The surface this binder covers is mostly helical: a patch of leucine and isoleucine side chains, bordered by serines and acidic residues, with a short loop at one end. It belongs to a two-component hybrid sensor and regulator from Oceanicaulis, and the sequence here may be a single domain of that protein.

Target sequence: MTSLIIEDSLIDASLITSALEARGYGDLKVFERAEDALDYIRSDAAKPDFCLVDSRLPGMSGSDFIKLVKKCGKMDGVPCISLSTSNLKDEIRIALEAGADGYFVKPSDLEEYERVIARIIEAHLSA

Starting binder, an 80-residue minibinder: DDEELRAAEAEFFPLLAEFMRVFRRFFRVRAAARRTGSEELAREVERLRREFDAMIVAARKLERRVFELREERARRRAAQ

Backbone model:
């Protein structure tokens, strides 16, 4: 049961992976660049359970990644969730128009961070 | 330019190391507090949480600065 995390920040990747591991999601692949995650998806690797994508990445943006993933038949039914420091309406709109299944803002404290991850799990992974 | 990046990295990496140390200790102590029901360990968990929350904002800001300076250097080198 592999989950994909596309996040270039060591700080945020640590927060995300720990919150997921605490809830039993221990098979995690972390990519600093969306291009590398796309290469992984196009390989012989198994279909992931979900993707958690930062909207702001070096190179290919999180929204462009989501657009490409949503055109990939292998990824049919795989939730792609944006997690970003930005709450700007335009950035939210762009992510949702790209096909993001949800958009969540990264909080600045650990307790709220864990609640955000729990909400993502409950909203998108409860099947 | 390179001086600014080296200064930012010299500030960032010790902060990252401390962030990771506090981070790992928090989860270890919280697991123990949940297992034992210890009030002493629960108080330690809360202390570690506050310390960690204070670090997140500063660590993210400095990490972003390091990344920006590295990108600026990469752009200059590609243009040369």
């Amino acid at each position: 049961m592999t989950s994909l995390i596309i996040e270039d920040s060591l700080i945020d990747a640590s927060l995300i992976t720990s919150a997921l591991e605490a809830r039993g999601y221990g098979d995690l692949k972390v990519f600093e660049r969306a291009e590398d995650a796309l290469d992984y998806i196009r390989s012989d690797a198994a279909k992931p359970d979900f993707c958690l994508v930062d909207s702001r990445l070096p190179g290919m943006s999180g929204s462009d990644f989501i657009k490409l993933v949503k055109k990939c038949g292998k990824m049919d039914g795989v939730p792609c969730i944006s997690l970003s420091t930005s709450n700007l309406k335009d950035e939210i709109r762009i992510a949702l128009e790209a096909g993001a299944d949800g958009y969540f803002v990264k909080p600045s404290d650990l307790e709220e961070y864990e609640r955000v991850i729990a909400r993502i799990i409950e909203a998108h992974l409860s099947a | 330019d390179d001086e600014e990046l080296r200064a930012a990295e010299a500030e960032f990496f010790p902060l990252l190391a401390e962030f990771m140390r506090v981070f790992r200790r928090f989860f270890r102590v919280r697991a123990a507090a949940r297992r034992t029901g210890s009030e002493e360990l629960a108080r330690e968990v809360e202390r570690l949480r506050r310390e960690f929350d204070a670090m997140i904002v500063a660590a993210r800001k400095l990490e972003r600065r390091v990344f920006e300076l590295r990108e600026e250097r990469a752009r200059r080198r590609a243009a040369q």

All structures and binding changes here come from a computational model, not from lab experiments.

The binder starts with two helices against the target. The first presents F19, F23, F26, F27 and R30, and the second F52, D53, I56, A59, R60, E63 and F67. Each variant mutates the best binder so far, called the baseline, and is compared with it. Mutations carry forward only when a variant becomes the new baseline.

What happens with F to D at position 26? The mutation is predicted to impair binding. F26 rests against the target's L110, whereas aspartate finds no lasting partner. The binder's R30 moves onto L110 and its R34 pairs with target E114, but these apparently do not make up for replacing a hydrophobic contact with a charge.

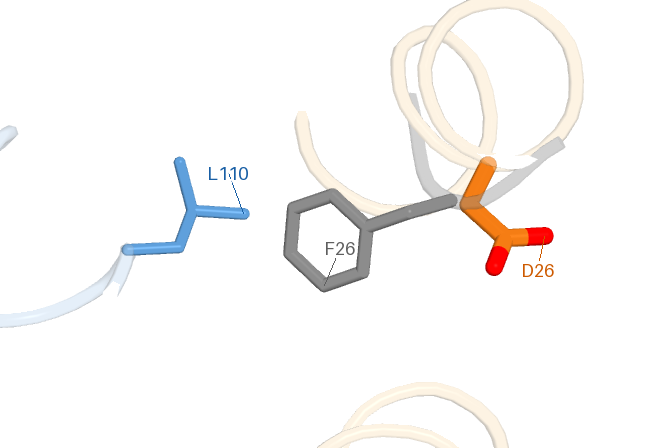
F to D at position 26 beside target L110, with the old side chain in gray, the new one in orange and the target residue in blue. Here and below, any dashes link polar atoms that lie close in one sampled model; a bond that most other predictions lack is treated as absent in the text.

How about R to K at position 30, with E to D at positions 63 and 71? By the model, this variant is far less likely to bind. In the baseline, R30 forms a salt bridge with target E114, E63 hydrogen bonds to target S9 and the backbone of L10, and E71 has no stable contact. Every charge is preserved, so shorter reach may be the problem, but the model cannot place this binder reliably and the three effects cannot be separated.

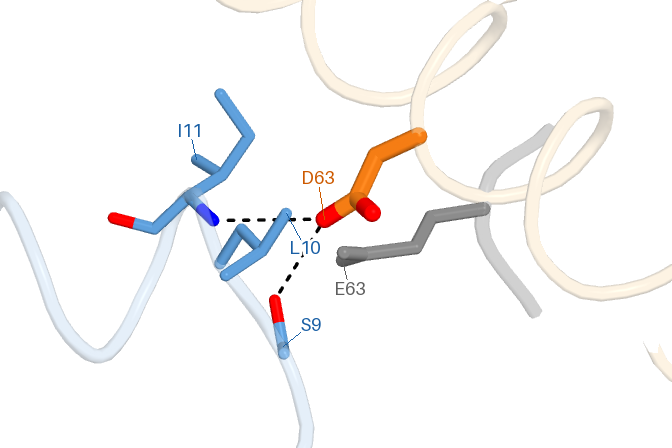
E to D at position 63, with target S9, L10 and I11.

What does F to R at position 27 do? It is predicted to improve binding, and the variant becomes the baseline. Where phenylalanine lay against target S18, arginine forms a salt bridge with target E21, and the binder's R30 gains a hydrogen bond to S18. This polar edge of the site seems better served by a long, positive side chain than by an aromatic ring.

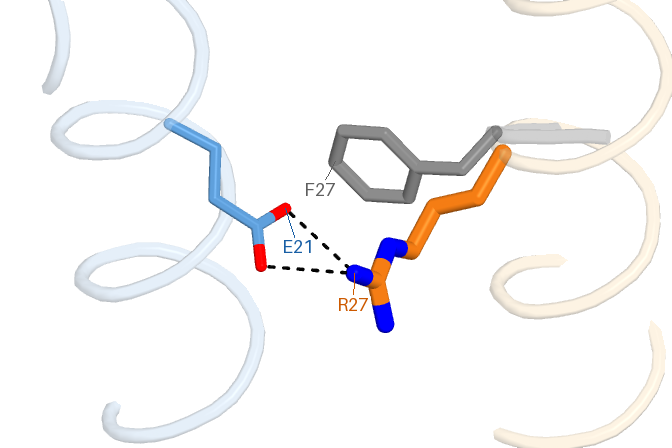
F to R at position 27 with target E21, the old binder laid onto the new pose.

What if F to A at position 19 is paired with R to I at position 60? The model makes binding much less likely. Alanine loses F19's contact with target I11. Isoleucine touches I11 but gives up R60's salt bridge to target D12 and its hydrogen bonds to Y113 and the P107 backbone. The binder shifts, bringing its F12 and F13 onto target L10. Either loss could account for the result.

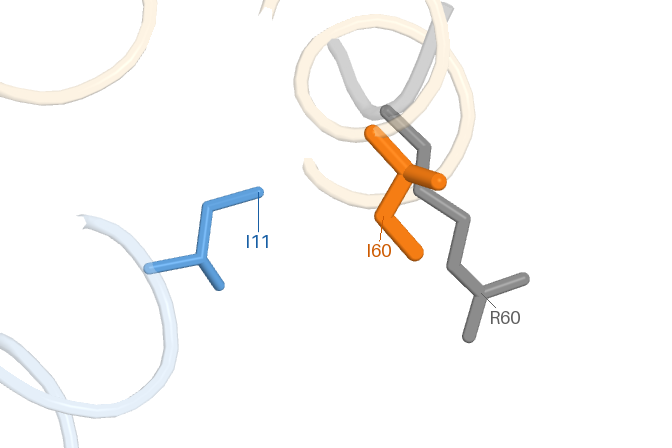
R to I at position 60 with target I11, the old binder superimposed on the new pose.

How do F to Q at position 19 and D to Y at position 53 fare? Together they are predicted to impair binding severely. Q19 stays on target I11 and adds a hydrogen bond to S14. Y53 trades a hydrogen bond with the target's L110 backbone for contacts with E111 and E114. Meanwhile, binder F26 and F52 both leave L110, suggesting that the new polar contacts come at the expense of hydrophobic packing.

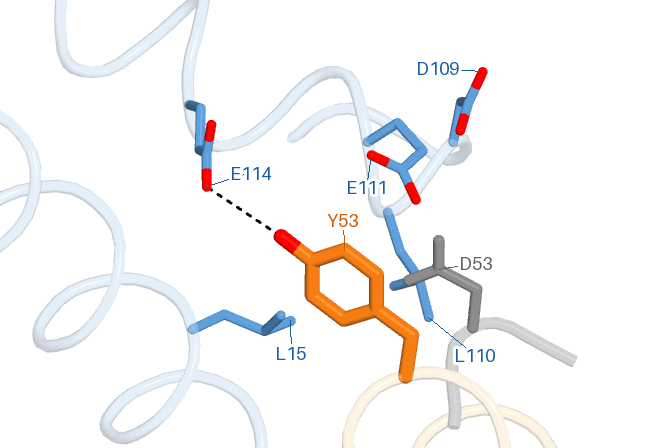
D to Y at position 53, among target L15, D109, L110, E111 and E114.

What about R to N at position 27? This variant is less likely to bind, by the model. The salt bridge to target E21 disappears, and asparagine only grazes target S18, which also loses its hydrogen bond from binder R30. Polarity alone seems insufficient here without arginine's length and charge.

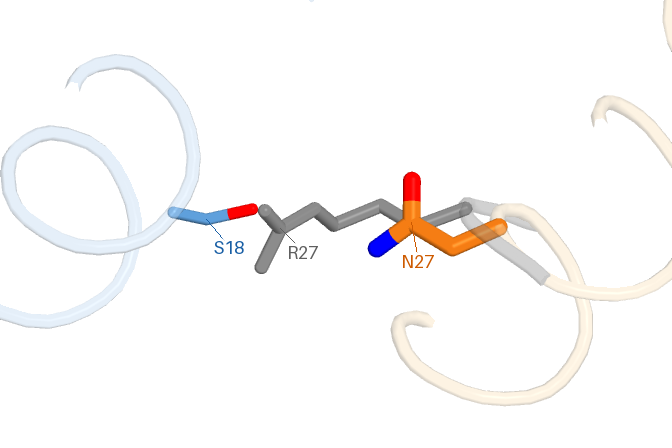
R to N at position 27 near target S18, the old binder laid onto the new pose.

What follows from E to F at position 63? Predicted binding is strongly impaired, and the model settles on no dependable arrangement of the complex. A phenyl ring cannot replace glutamate's hydrogen bonds to target S9 and the L10 backbone. These probably help anchor the second helix, even though E63 sits near the like-charged D12 of the target.

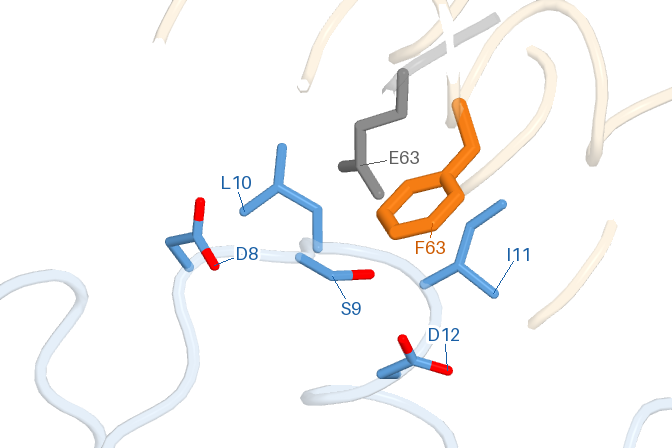
E to F at position 63, with target residues D8 through D12.

Where do R to N at position 30, I to S at position 56 and R to V at position 60 lead? The combination is predicted to impair binding. N30 drops the hydrogen bond to target S18, S56 loses isoleucine's packing against target L15, S108 and D109, and V60 replaces arginine's polar network with a faint touch on target I11. The binder also shifts, and the cost may be spread across all three smaller side chains.

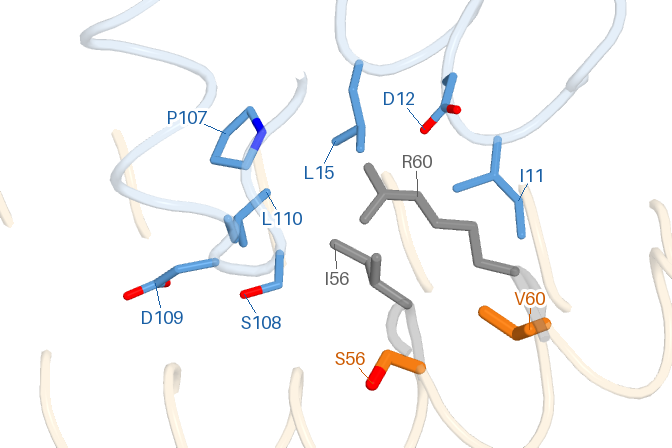
R to V at position 60 and I to S at position 56, with target I11, D12, L15 and P107 through L110.

And F to L at position 19, A to V at position 59 and R to P at position 60? Binding becomes far less likely in the model. V59 and P60 both meet target I11, but L19 hardly reaches it, R60's salt bridge is gone and the pose moves. Proline also lacks the backbone hydrogen that a helix uses for bonding, so it may disturb the binder itself.

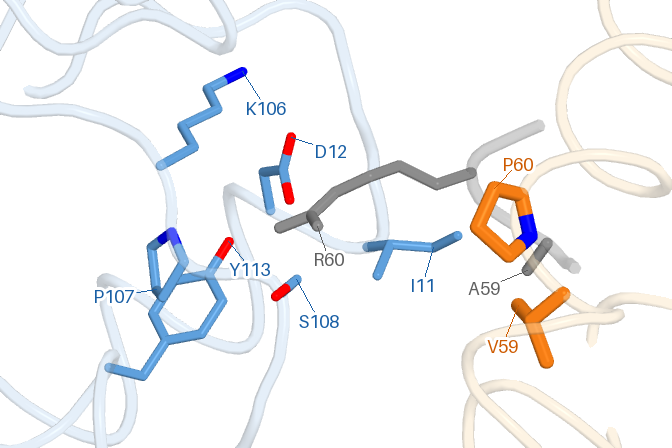
R to P at position 60 and A to V at position 59, with target I11, D12, K106 through S108 and Y113.

What comes of F to Y at position 23, R to Q at position 27 and R to L at position 60? The prediction is a large loss of binding. Y23 keeps its packing and adds a hydrogen bond to target T17. Q27 reduces the salt bridge with target E21 to a hydrogen bond, while L60 lies against target I11 and S108 without pairing with D12. Lost charge pairs are a plausible cause. Each variant lacking R60 has fared poorly, though always with other mutations present.

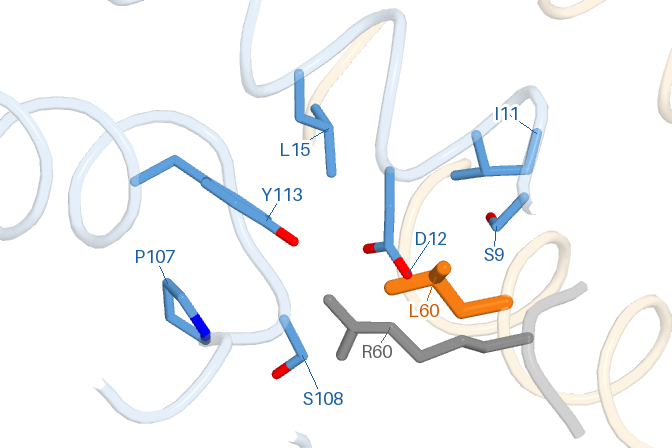
R to L at position 60, with target residues including I11, D12, S108 and Y113.

How does the interface respond to A to E at position 59? This mutation is predicted to impair binding sharply. Alanine fits against target I11, while glutamate scarcely touches it, and binder I56 loses contact with target D109. A larger, charged side chain probably suits this hydrophobic spot poorly.

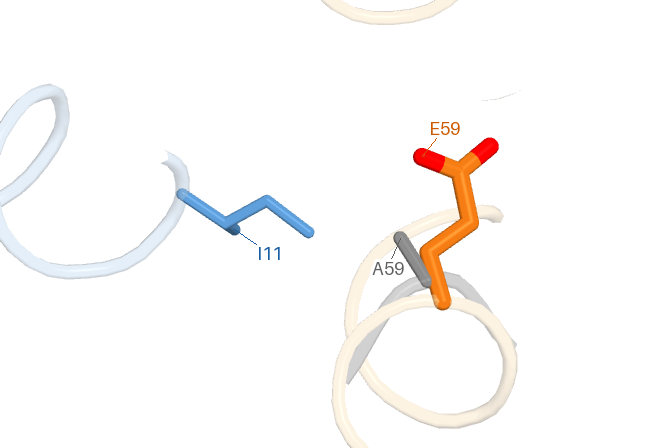
A to E at position 59, beside target I11.

What of R to K at position 27 with I to Y at position 56? The model rates this variant much less likely to bind. Lysine keeps the positive charge but only brushes target E21. Tyrosine contacts target I11, L15 and S108 and hydrogen bonds to D12, while binder R60 loses its bond to the target's P107 backbone and ends up near positively charged K106. Crowding by the ring and the missing salt bridge may both contribute.

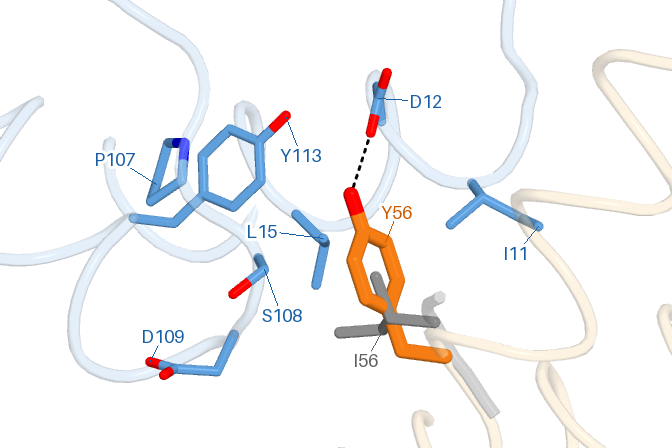
I to Y at position 56, with target residues including I11, D12, L15 and P107.

What happens when R to M at position 30 accompanies F to K at position 52? The pair is predicted to improve binding, and both mutations enter the baseline. K52 retains phenylalanine's contact with target L110 and adds a salt bridge to E111, a natural fit for a hydrocarbon chain with a charged tip. M30 gives up the hydrogen bond to target S18 and only skims E111. The binder also repositions: its F12 and F13 engage target L10, while its F19 leaves target I11. The new salt bridge is an appealing explanation, but neither mutation is tested alone.

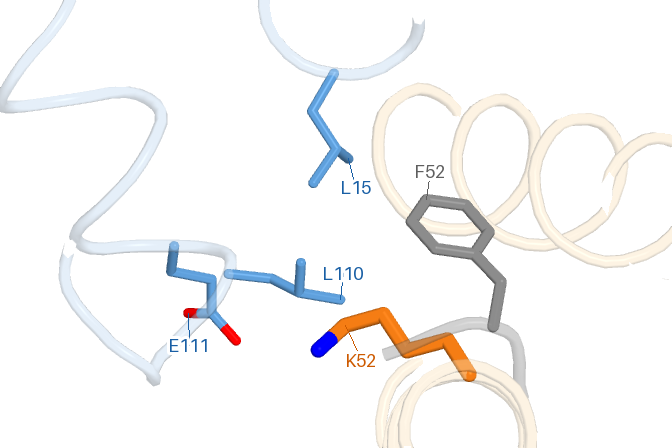
F to K at position 52, with target L15, L110 and E111.

In this pose, what do F to L at position 12 and A to V at position 59 do? They are predicted to impair binding greatly. F12 covers target L10 and I11, but leucine holds neither. Valine still meets I11, yet the binder moves and its F19 loses target L15 and L110. The missing ring, the extra bulk at position 59 or both could be responsible.

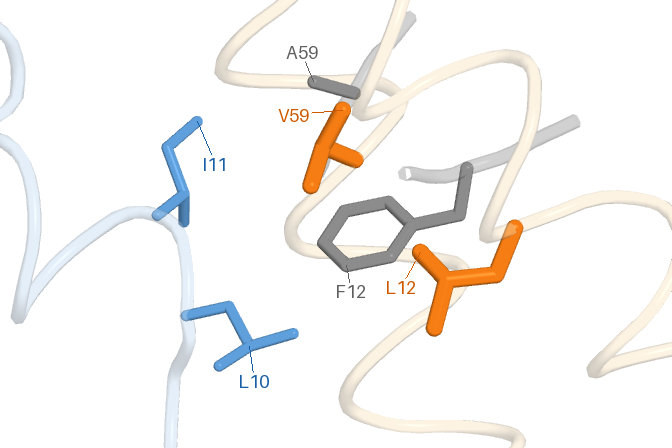
F to L at position 12 and A to V at position 59, with target L10 and I11.

What is the effect of R to L at position 24? Predicted binding is essentially unchanged, so the baseline stays. Both side chains make only glancing contact with target S18, as expected for a position at the margin of the interface.

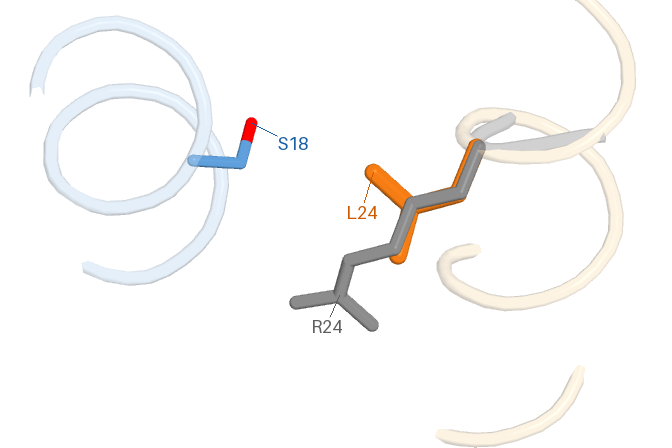
R to L at position 24, near target S18.

How does I to L at position 56 compare? By the model, it is about as likely to bind as the baseline, which is retained. Isoleucine touches target I11 and L110, and leucine keeps only L110. Other binder residues also cover I11, which may explain the tolerance.

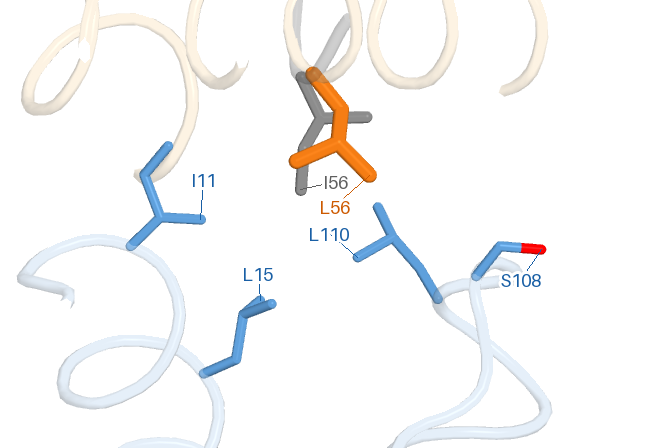
I to L at position 56, with target I11, L15, S108 and L110.

What about F to Y at position 23, R to L at position 24 and I to E at position 56? The model predicts little change in binding, and the baseline stands. Y23 stays against target L15 and L110 and adds a hydrogen bond to the L110 backbone, while L24 remains peripheral. E56 keeps contact with target L110 but not I11, and binder K52 slips off L110. Gains and losses may cancel, or each may simply be small.

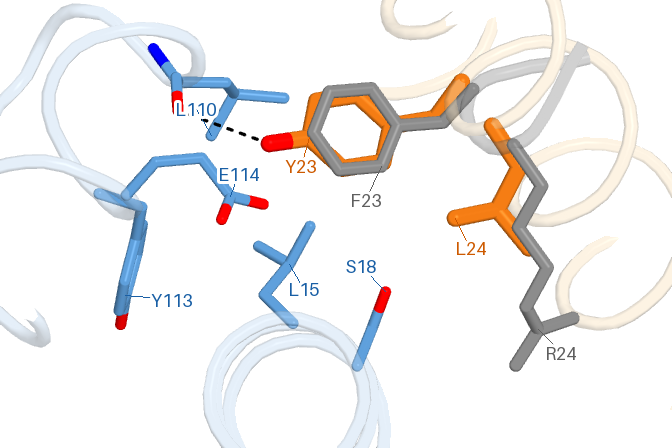
F to Y at position 23 and R to L at position 24, with target L15, S18, L110, Y113 and E114.

And if F to Y at position 23 and R to L at position 24 come with M to R at position 30? This variant is more likely to bind, by the model, and becomes the baseline. Where methionine hardly reached target E111, arginine forms salt bridges with both E111 and E114, although binder R27 gives up its own bridge to E114. Y23 keeps its packing and hydrogen bonds to target E114, and L24 still makes little contact. Better pairing with these glutamates probably explains the gain, which R30 and Y23 may share.

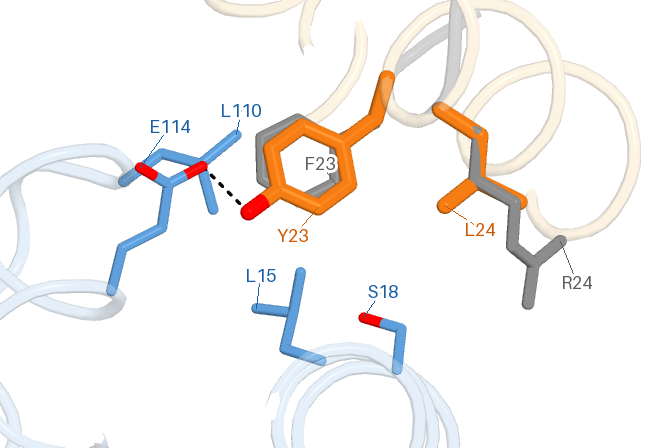
F to Y at position 23 and R to L at position 24, with target L15, S18, L110 and E114.

What does M to H at position 20 bring? It is predicted to impair binding. Methionine lies against target S14, whereas histidine makes only a slight contact with S18. Binder F12, R27 and A59 also lose contacts with target L10, S18 and I11, respectively, so the rigid ring may seat the binder less well than the flexible chain does.

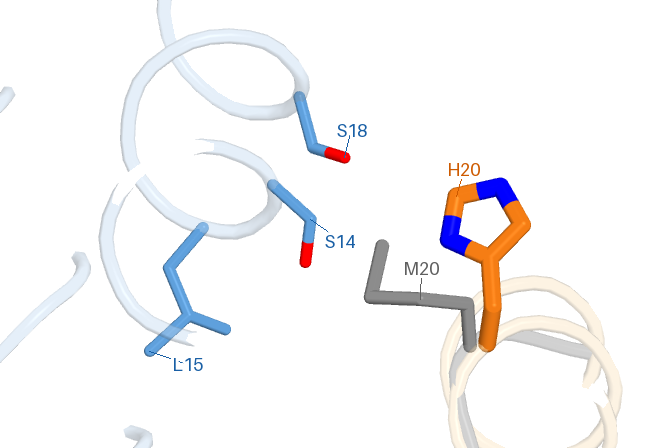
M to H at position 20, with target S14, L15 and S18.

The best design overall carries F to Y at position 23, R to L at position 24, F to R at position 27 and F to K at position 52, with position 30 back at its starting arginine. The model is confident in its interface and finds it far more likely to bind than the starting binder.

Its sequence: DDEELRAAEAEFFPLLAEFMRVYLRFRRVRAAARRTGSEELAREVERLRREKDAMIVAARKLERRVFELREERARRRAAQ

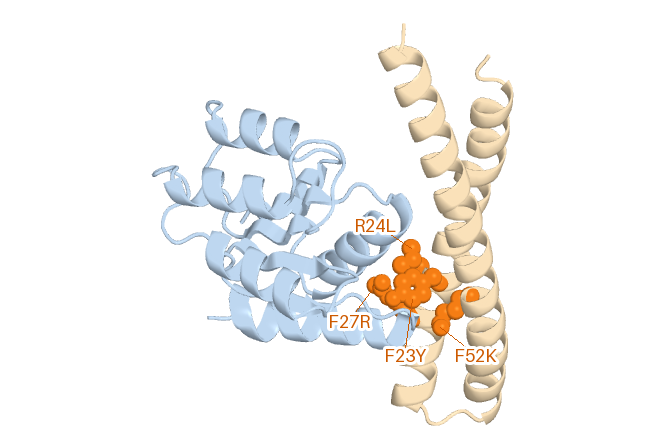
The whole final complex, with the target in pale blue, the binder in pale orange and side chains that differ from the start as orange spheres.

For this target, the predictions favor a hydrophobic center with well-placed polar partners around it. The target's L10, I11, L15 and L110 are covered by the binder's aromatic F12, F13, F19 and Y23, its aliphatic L16 and I56, and a small alanine at position 59. Flexible M20 suits target S14, and E63 supplies hydrogen bonds to target S9 and the L10 backbone. Around the rim, long positive side chains are favored: R60 for target D12, R30 and K52 for the target's E111 and E114 patch, and R27, which hydrogen bonds to target S18 in the final pose.

Binder positions 24 and 56 tolerate some change in that pose. The predictions argue against an acidic residue at 26 or 59, asparagine at 27, histidine at 20 and phenylalanine at 63. Less directly, because the evidence comes from combined mutations, they also discourage shrinking F12 or F19 and giving up R60.